The starting design is a helical minibinder of 63 residues, set against a peptidase M15B domain-containing protein from Micrococcales.

Target sequence: MAPEPTPEPVNPSPEPVEVAPAPEPTPANPFPPYPGCDGVVTEPGTNGRVPASELCDIWQDPFHVRADAAVRLEPLNDAYEKTFGEPLCLTGGYRSYEEQVRLKSQKPTLAATPGRSNHGWGLAVDICDYSYAGERWDWLKEHGPEFGWDNPPWARRGGEGPYEPWHWEYTEAVDALRAQGLE

Starting binder: QDDELFDYFRIKFPELRRQGASYEEFKALYNQMAEALPDEMARIQKYQSPEAFILNMKDGPAH

Computed backbone of the complex, before any changes:
């Protein structure tokens, strides 16, 4: 009996080392809406009196920010979490007029006059103190603006206001308020 | 250099907060910073009294 021919192993040619780039898909919206937040602001209210419908919950209870700021902030936190293995920690977000009155009573030297904090527009957050320096700070300063969030110039080293490394703002919307004389 | 000294103090104030340090301990650190970085602290003091800066580092945020 003649042995059956053993099929030769077929080793397909390896794919080219340099793969021609596939057509990149059209870039998705990097700031998409998410459950409970459509990213749309129709009636922003006044300082400390932003309608609840214009505010969105974010990753850390009990904080929320204005809907347009929120859809920028969540992707920033996603990128931060990918880098550091944990979410960006917050100590503050939107403050109502009444909350700012209480804060002024508790911390009269430190708190802004009610109606004059950008927390009252839902456009500011305070970050936790371990992010004020080091690699977390360096990362936030480099990448935060890519998401429209920044530590405002007045709050910086060499700025023309109190030094507040914790205070971060959605820049586009704050600038729009300033152009209207409301910031 | 001044940038490295500023970064040192930027780290130390949060460390005191996490330790639950007293106002006097924050004031001592503030005085060390003012001695090490007199021009920097003169600039900061245009916008915040020493007490306001110390309280902000100890008990902030509140702005």
């Amino acid at each position: 009996m003649a042995p059956e021919p053993t099929p030769e192993p077929v080793n397909p040619s390896p794919e080219p080392v340099e793969v021609a780039p596939a057509p990149e898909p059209t870039p998705a919206n990097p700031f998409p809406p998410y459950p409970g937040c459509d990213g749309v602001v129709t009636e922003p209210g006044t300082n400390g009196r932003v309608p609840a419908s214009e505010l969105c919950d974010i990753w850390q209870d009990p904080f929320h920010v204005r809907a347009d700021a929120a859809v920028r902030l969540e992707p920033l936190n996603d990128a931060y979490e990918k880098t550091f293995g944990e979410p960006l920690c917050l100590t503050g977000g939107y403050r109502s007029y009444e909350e700012q009155v209480r804060l002024k009573s508790q911390k009269p030297t430190l708190a802004a006059t009610p109606g004059r904090s950008n927390h009252g527009w839902g456009l500011a957050v305070d970050i936790c103190d371990y992010s004020y320096a080091g690699e977390r700070w360096d990362w936030l300063k480099e990448h935060g603006p890519e998401f429209g969030w920044d530590n405002p110039p007045w709050a910086r080293r060499g700025g023309e206001g109190p030094y507040e490394p914790w205070h971060w703002e959605y820049t586009e919307a704050v600038d729009a308020l300033r152009a209207q004389g409301l910031e | 250099q001044d940038d490295e000294l500023f970064d040192y103090f930027r780290i130390k104030f949060p460390e005191l907060r996490r330790q639950g340090a007293s106002y006097e301990e924050f004031k001592a650190l503030y005085n060390q910073m003012a001695e090490a970085l007199p021009d920097e602290m003169a600039r900061i003091q245009k916008y915040q009294s020493p007490e306001a800066f110390i309280l902000n580092m100890k008990d902030g945020p509140a702005h």

Every structure and binding outcome here is predicted, and none is measured. The binder's first helix lies against the target's Asp129, Tyr132, Arg157 and Tyr163. Its third helix also meets Arg157, its fourth rests on Leu110, Tyr163 and Trp166, and its tail reaches Arg95 and Ser117. Each variant adds one binder mutation to the incumbent, the best design so far, and is judged against it.

Pro61, in the binder's tail, rests on the target's Thr91, Asp126 and Trp166. What happens to binding in the Pro61Tyr variant?

Predicted binding falls sharply, so proline stays. Tyrosine still touches Thr91 and Trp166 but loses Asp126. The compact, rigid proline probably shapes the tail to fit this spot.

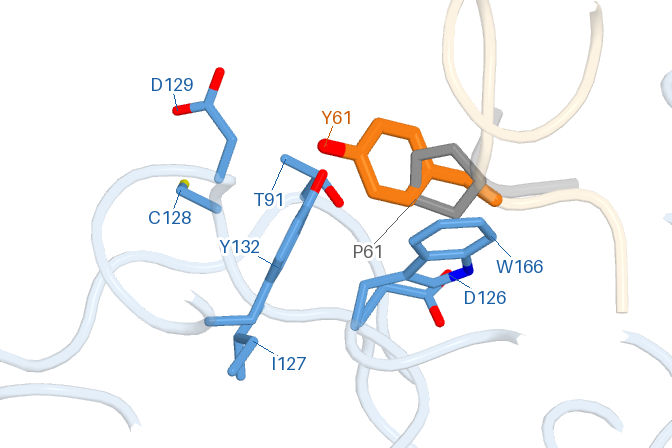
Pro61Tyr, with the old side chain gray, the new one orange, and target residues including Thr91, Asp126 and Trp166 blue. Each close-up shows one of several predicted models, with close polar atoms joined by dashes; some don't hold up in repeat predictions, and the text doesn't count them.

Asn56, on the binder's fourth helix, lies against the target's Leu110 and Trp166. Does Asn56Glu hurt or help?

It is predicted to hurt and is dropped. Glutamate keeps both contacts but puts a negative charge near the target's Glu164. Repulsion or the extra length may outweigh the contacts gained elsewhere.

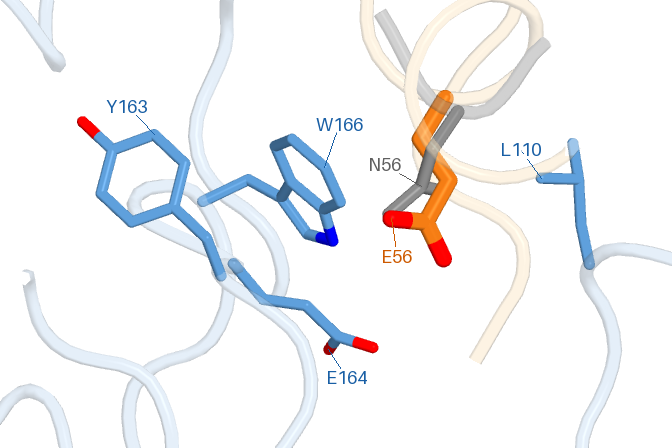
Asn56Glu beside the target's Leu110, Glu164 and Trp166.

Is Asn56Arg, which replaces that same asparagine by Leu110 and Trp166, affinity-enhancing, affinity-reducing or neutral?

It is modelled as affinity-reducing, and the incumbent stands. Arginine keeps both neighbours, adds the target's Pro162 and forms a salt bridge with Glu164, while the binder's Ala62 loses Leu110. Since long side chains of either charge do worse, size may be the trouble.

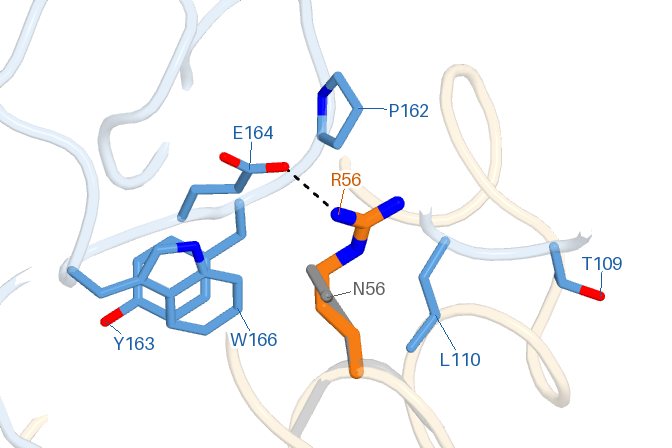
Asn56Arg among the target's Leu110, Pro162, Glu164 and Trp166.

Phe6, on the binder's first helix, presses against the target's Arg157 and Tyr163. How would Phe6His change the interaction?

It is expected to weaken it greatly, so phenylalanine remains. The variant has no reliable placement on the target. A smaller, more polar ring plausibly covers those two side chains less well.

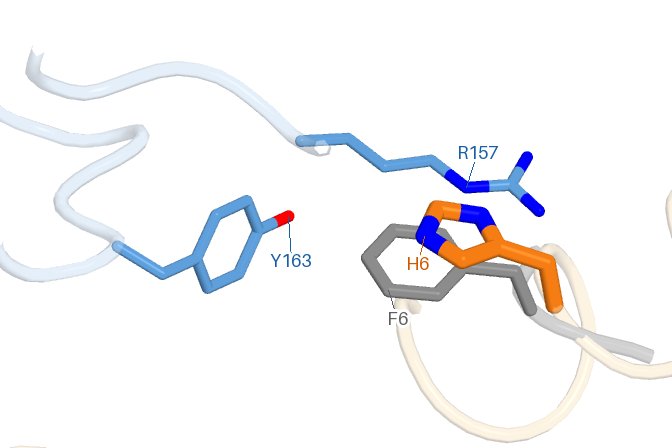
Phe6His laid onto the earlier design's pose, with the target's Arg157 and Tyr163.

The binder's Arg17, on the same helix, only grazes the target's Asp129 and Tyr132. Could Arg17Gln cost some grip?

Yes, the predicted grip loosens, and arginine is kept. Glutamine just brushes Tyr132. Even without close contact, a positive charge near Asp129 may supply useful attraction.

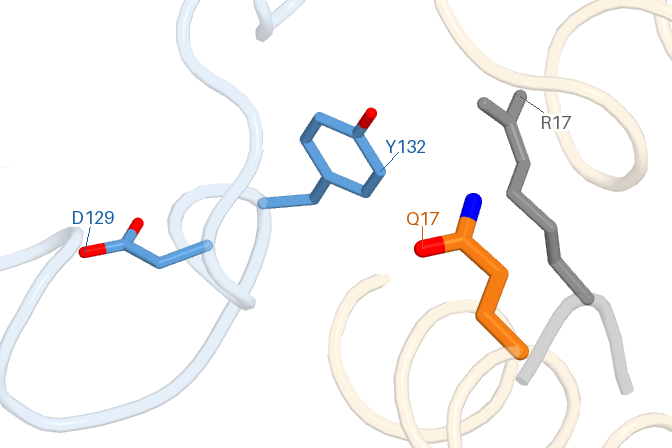
Arg17Gln near the target's Asp129 and Tyr132.

Glu40, on the binder's third helix, lies along the target's Arg157 and forms a salt bridge with it. What does Glu40Asn do to binding?

Computed binding drops steeply, and the mutation is discarded. No dependable arrangement of the complex emerges. Asparagine is shorter and neutral, so losing the charge pair is a likely cause.

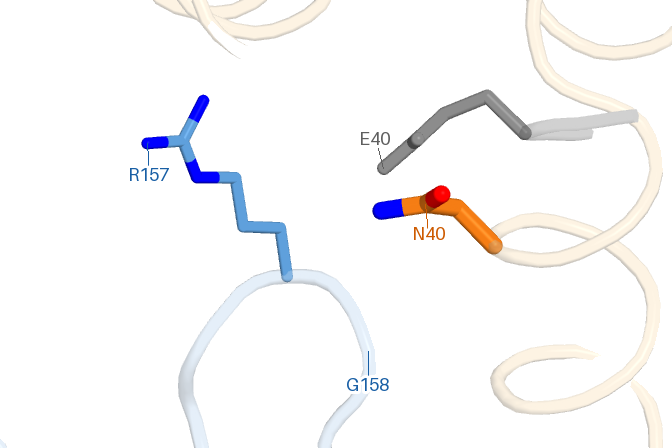
Glu40Asn with the target's Arg157 and Gly158.

Gln48, in a binder loop, touches the target's Pro162 and hydrogen-bonds to the backbone of Tyr163. Does Gln48Val help or hurt?

It hurts badly in the prediction, so glutamine stays. The binder's position becomes uncertain, perhaps because valine's short, nonpolar side chain cannot make that hydrogen bond.

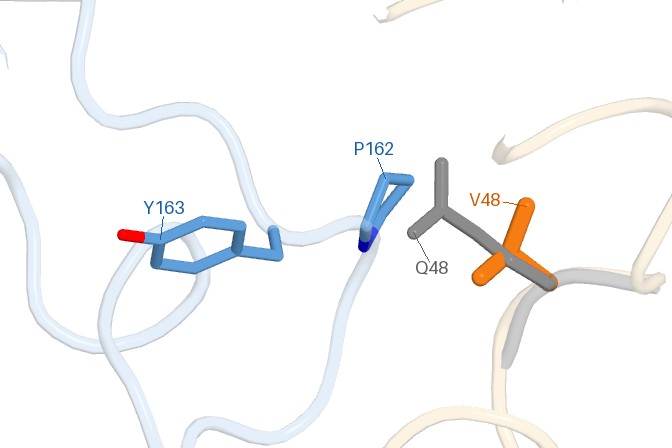
Gln48Val overlaid on the earlier design's pose, by the target's Pro162 and Tyr163.

Arg10, on the binder's first helix, contacts the target's Tyr132 and Ala133 and hydrogen-bonds to the Tyr132 backbone. Does Arg10Tyr enhance affinity, reduce it or leave it alone?

It greatly reduces predicted affinity and is set aside. The variant cannot be placed with confidence. A broad, stiff ring may not fit where the flexible arginine does.

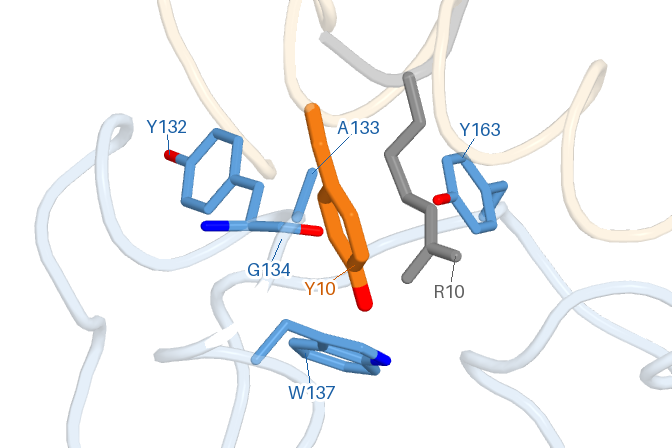
Arg10Tyr laid onto the earlier design's pose, near the target's Tyr132, Ala133 and Tyr163.

Back at the binder's Asn56, against the target's Leu110 and Trp166, how would Asn56Ser alter the interaction?

It is predicted to strengthen it, and this variant becomes the incumbent. Serine keeps only Trp166, while the binder's Tyr47 gains the target's Pro162. That gain also comes with glutamate at 56, so it cannot be the whole explanation. A small side chain may simply let the helix settle more comfortably.

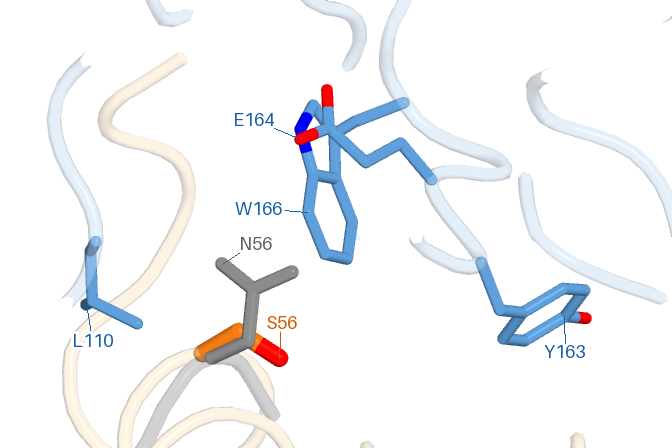
Asn56Ser beside the target's Leu110, Glu164 and Trp166.

Phe53, on the binder's fourth helix, leans on the target's Tyr163. Could Phe53Ser loosen the binder's hold?

Yes, the modelled hold is far weaker, and phenylalanine is retained. No trustworthy bound structure results. Serine probably leaves a gap where a large hydrophobic ring covered Tyr163.

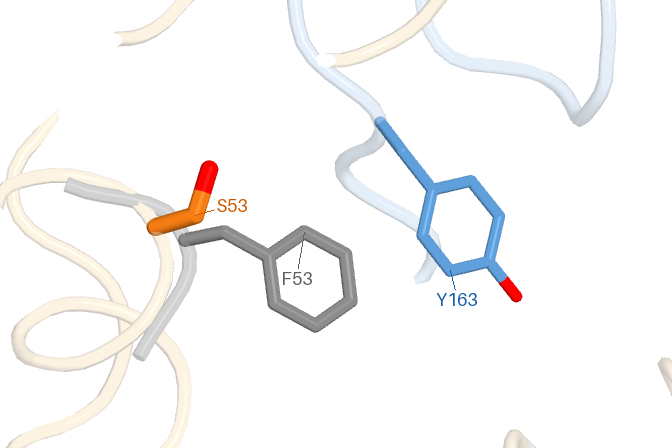
Phe53Ser next to the target's Tyr163.

The binder's Gln48 still meets the target's Pro162 and the Tyr163 backbone. What happens to binding with Gln48Ile?

It goes far down in the prediction, leaving the incumbent in place. Again the binding mode is unresolved. Isoleucine is larger than valine but just as unable to hydrogen-bond, suggesting that hydrophobic bulk cannot replace the amide.

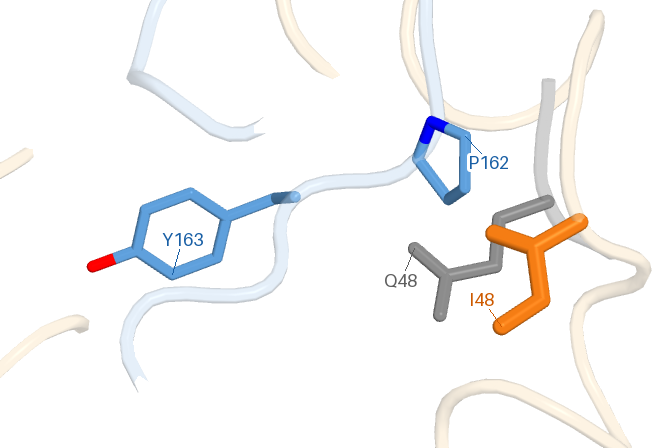
Gln48Ile with the target's Pro162 and Tyr163.

With Ser56 present, the binder's Arg10 keeps its earlier contacts and also touches the target's Trp137. Does Arg10Tyr hurt or help in this setting?

It is again predicted to hurt severely and is not kept. The binder finds no convincing position, which points to a poor fit for the ring in either background.

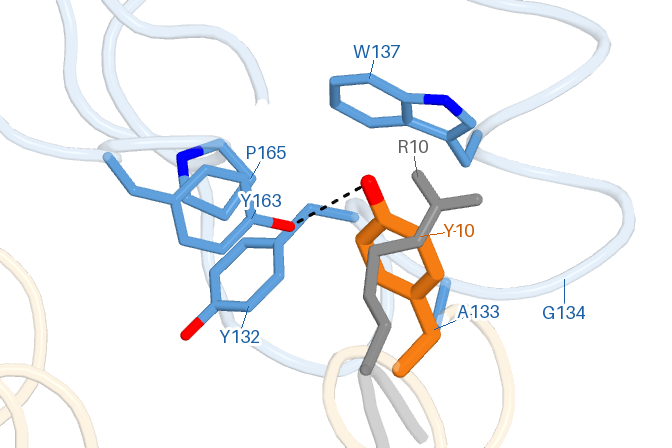
Arg10Tyr among the target's Tyr132, Ala133, Trp137 and Tyr163.

The binder's Glu40 still lies against the target's Arg157 and pairs with its charge. Is Glu40Asp affinity-enhancing, affinity-reducing or neutral?

It is computed to be affinity-enhancing and joins Ser56 in the incumbent. Aspartate preserves the salt bridge without the packing. It is about the size of asparagine, so charge seems decisive, and the shorter acid may give up less freedom on binding than glutamate.

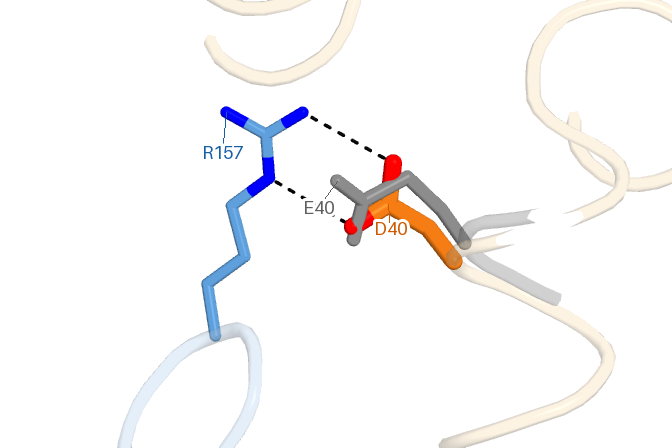
Glu40Asp beside the target's Arg157.

How would Asp40Val, replacing the binder's new salt-bridge partner for Arg157, change the interaction?

It is expected to weaken it, so aspartate stays. Valine touches Arg157 but cannot pair with its charge, the likely reason for the decline. Elsewhere, the binder's His63 gains a backbone hydrogen bond to the target's His119, and its Ile11 loses the target's Ala133.

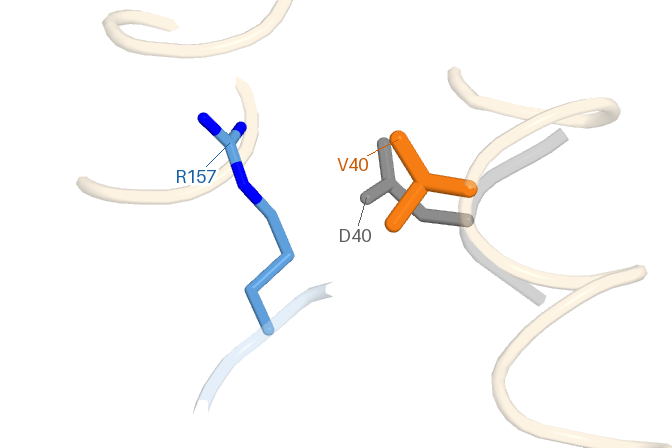
Asp40Val beside the target's Arg157.

In the incumbent, the binder's Arg17 now forms a salt bridge with the target's Asp129. Could Arg17Met cost it some grip?

Yes, the predicted grip loosens a great deal, and arginine remains. The variant's placement is too uncertain to read contacts from. Methionine, like glutamine, is uncharged, which supports a role for positive charge here.

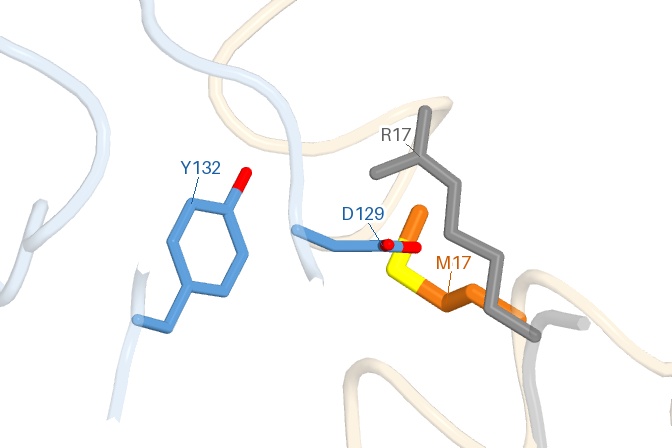
Arg17Met overlaid on the earlier design's pose, with the target's Asp129 and Tyr132.

The binder's Arg10 now rests on the target's Tyr132, Ala133 and Trp137 without its earlier hydrogen bond. What happens to binding in the Arg10Leu variant?

Predicted binding goes up, and the mutation is kept. Leucine nestles against the target's Tyr132 and Tyr163. The binder's Asp7 gains Ala133, its Ile44 gains Tyr163, and its Met57 trades Trp166 for Tyr132, while its Ile11 and Pro14 lose Ala133 and Tyr132 respectively. A medium-sized aliphatic side chain probably fits against the two rings in a way the bulkier tyrosine cannot.

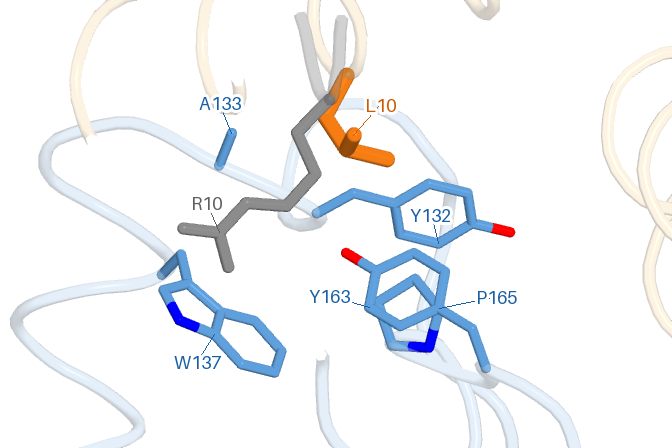
Arg10Leu among the target's Tyr132, Ala133, Trp137 and Tyr163.

The best design overall carries Arg10Leu, Glu40Asp and Asn56Ser. It is predicted to bind far better than the starting design, with a confidently modelled interface.

Final binder: QDDELFDYFLIKFPELRRQGASYEEFKALYNQMAEALPDDMARIQKYQSPEAFILSMKDGPAH

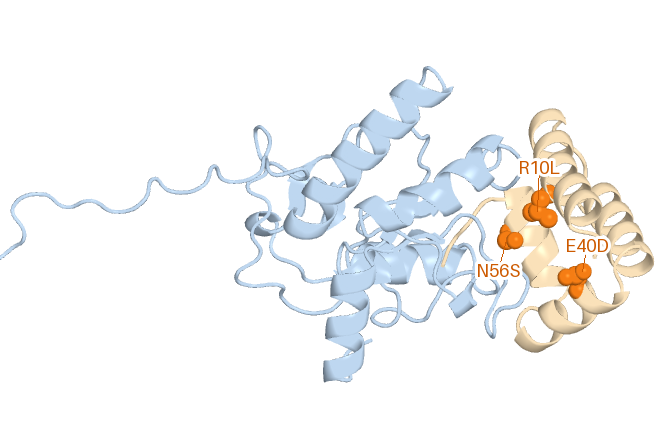
The whole final complex, with the target pale blue, the binder pale orange and the side chains that differ from the start as orange spheres.

What, then, does this target want from a binder?

The predictions favor a hydrophobic cluster around the target's Tyr163 and Tyr132, built from the binder's Phe6, Leu10, Ile44, Phe53 and Met57, with Gln48 hydrogen-bonding to the Tyr163 backbone. They also favor complementary charges: an acid at binder position 40, preferably aspartate, for the target's Arg157, and arginine at 17 for its Asp129. Against the target's Trp166, they prefer a small serine at binder position 56 and proline at 61.

They disfavor smaller polar replacements for the phenylalanines at 6 and 53, tyrosine at 10 or 61, branched hydrophobic residues at 48, and neutral residues at 17 or 40. Long charged side chains at 56 are also disfavored, even when they add a salt bridge.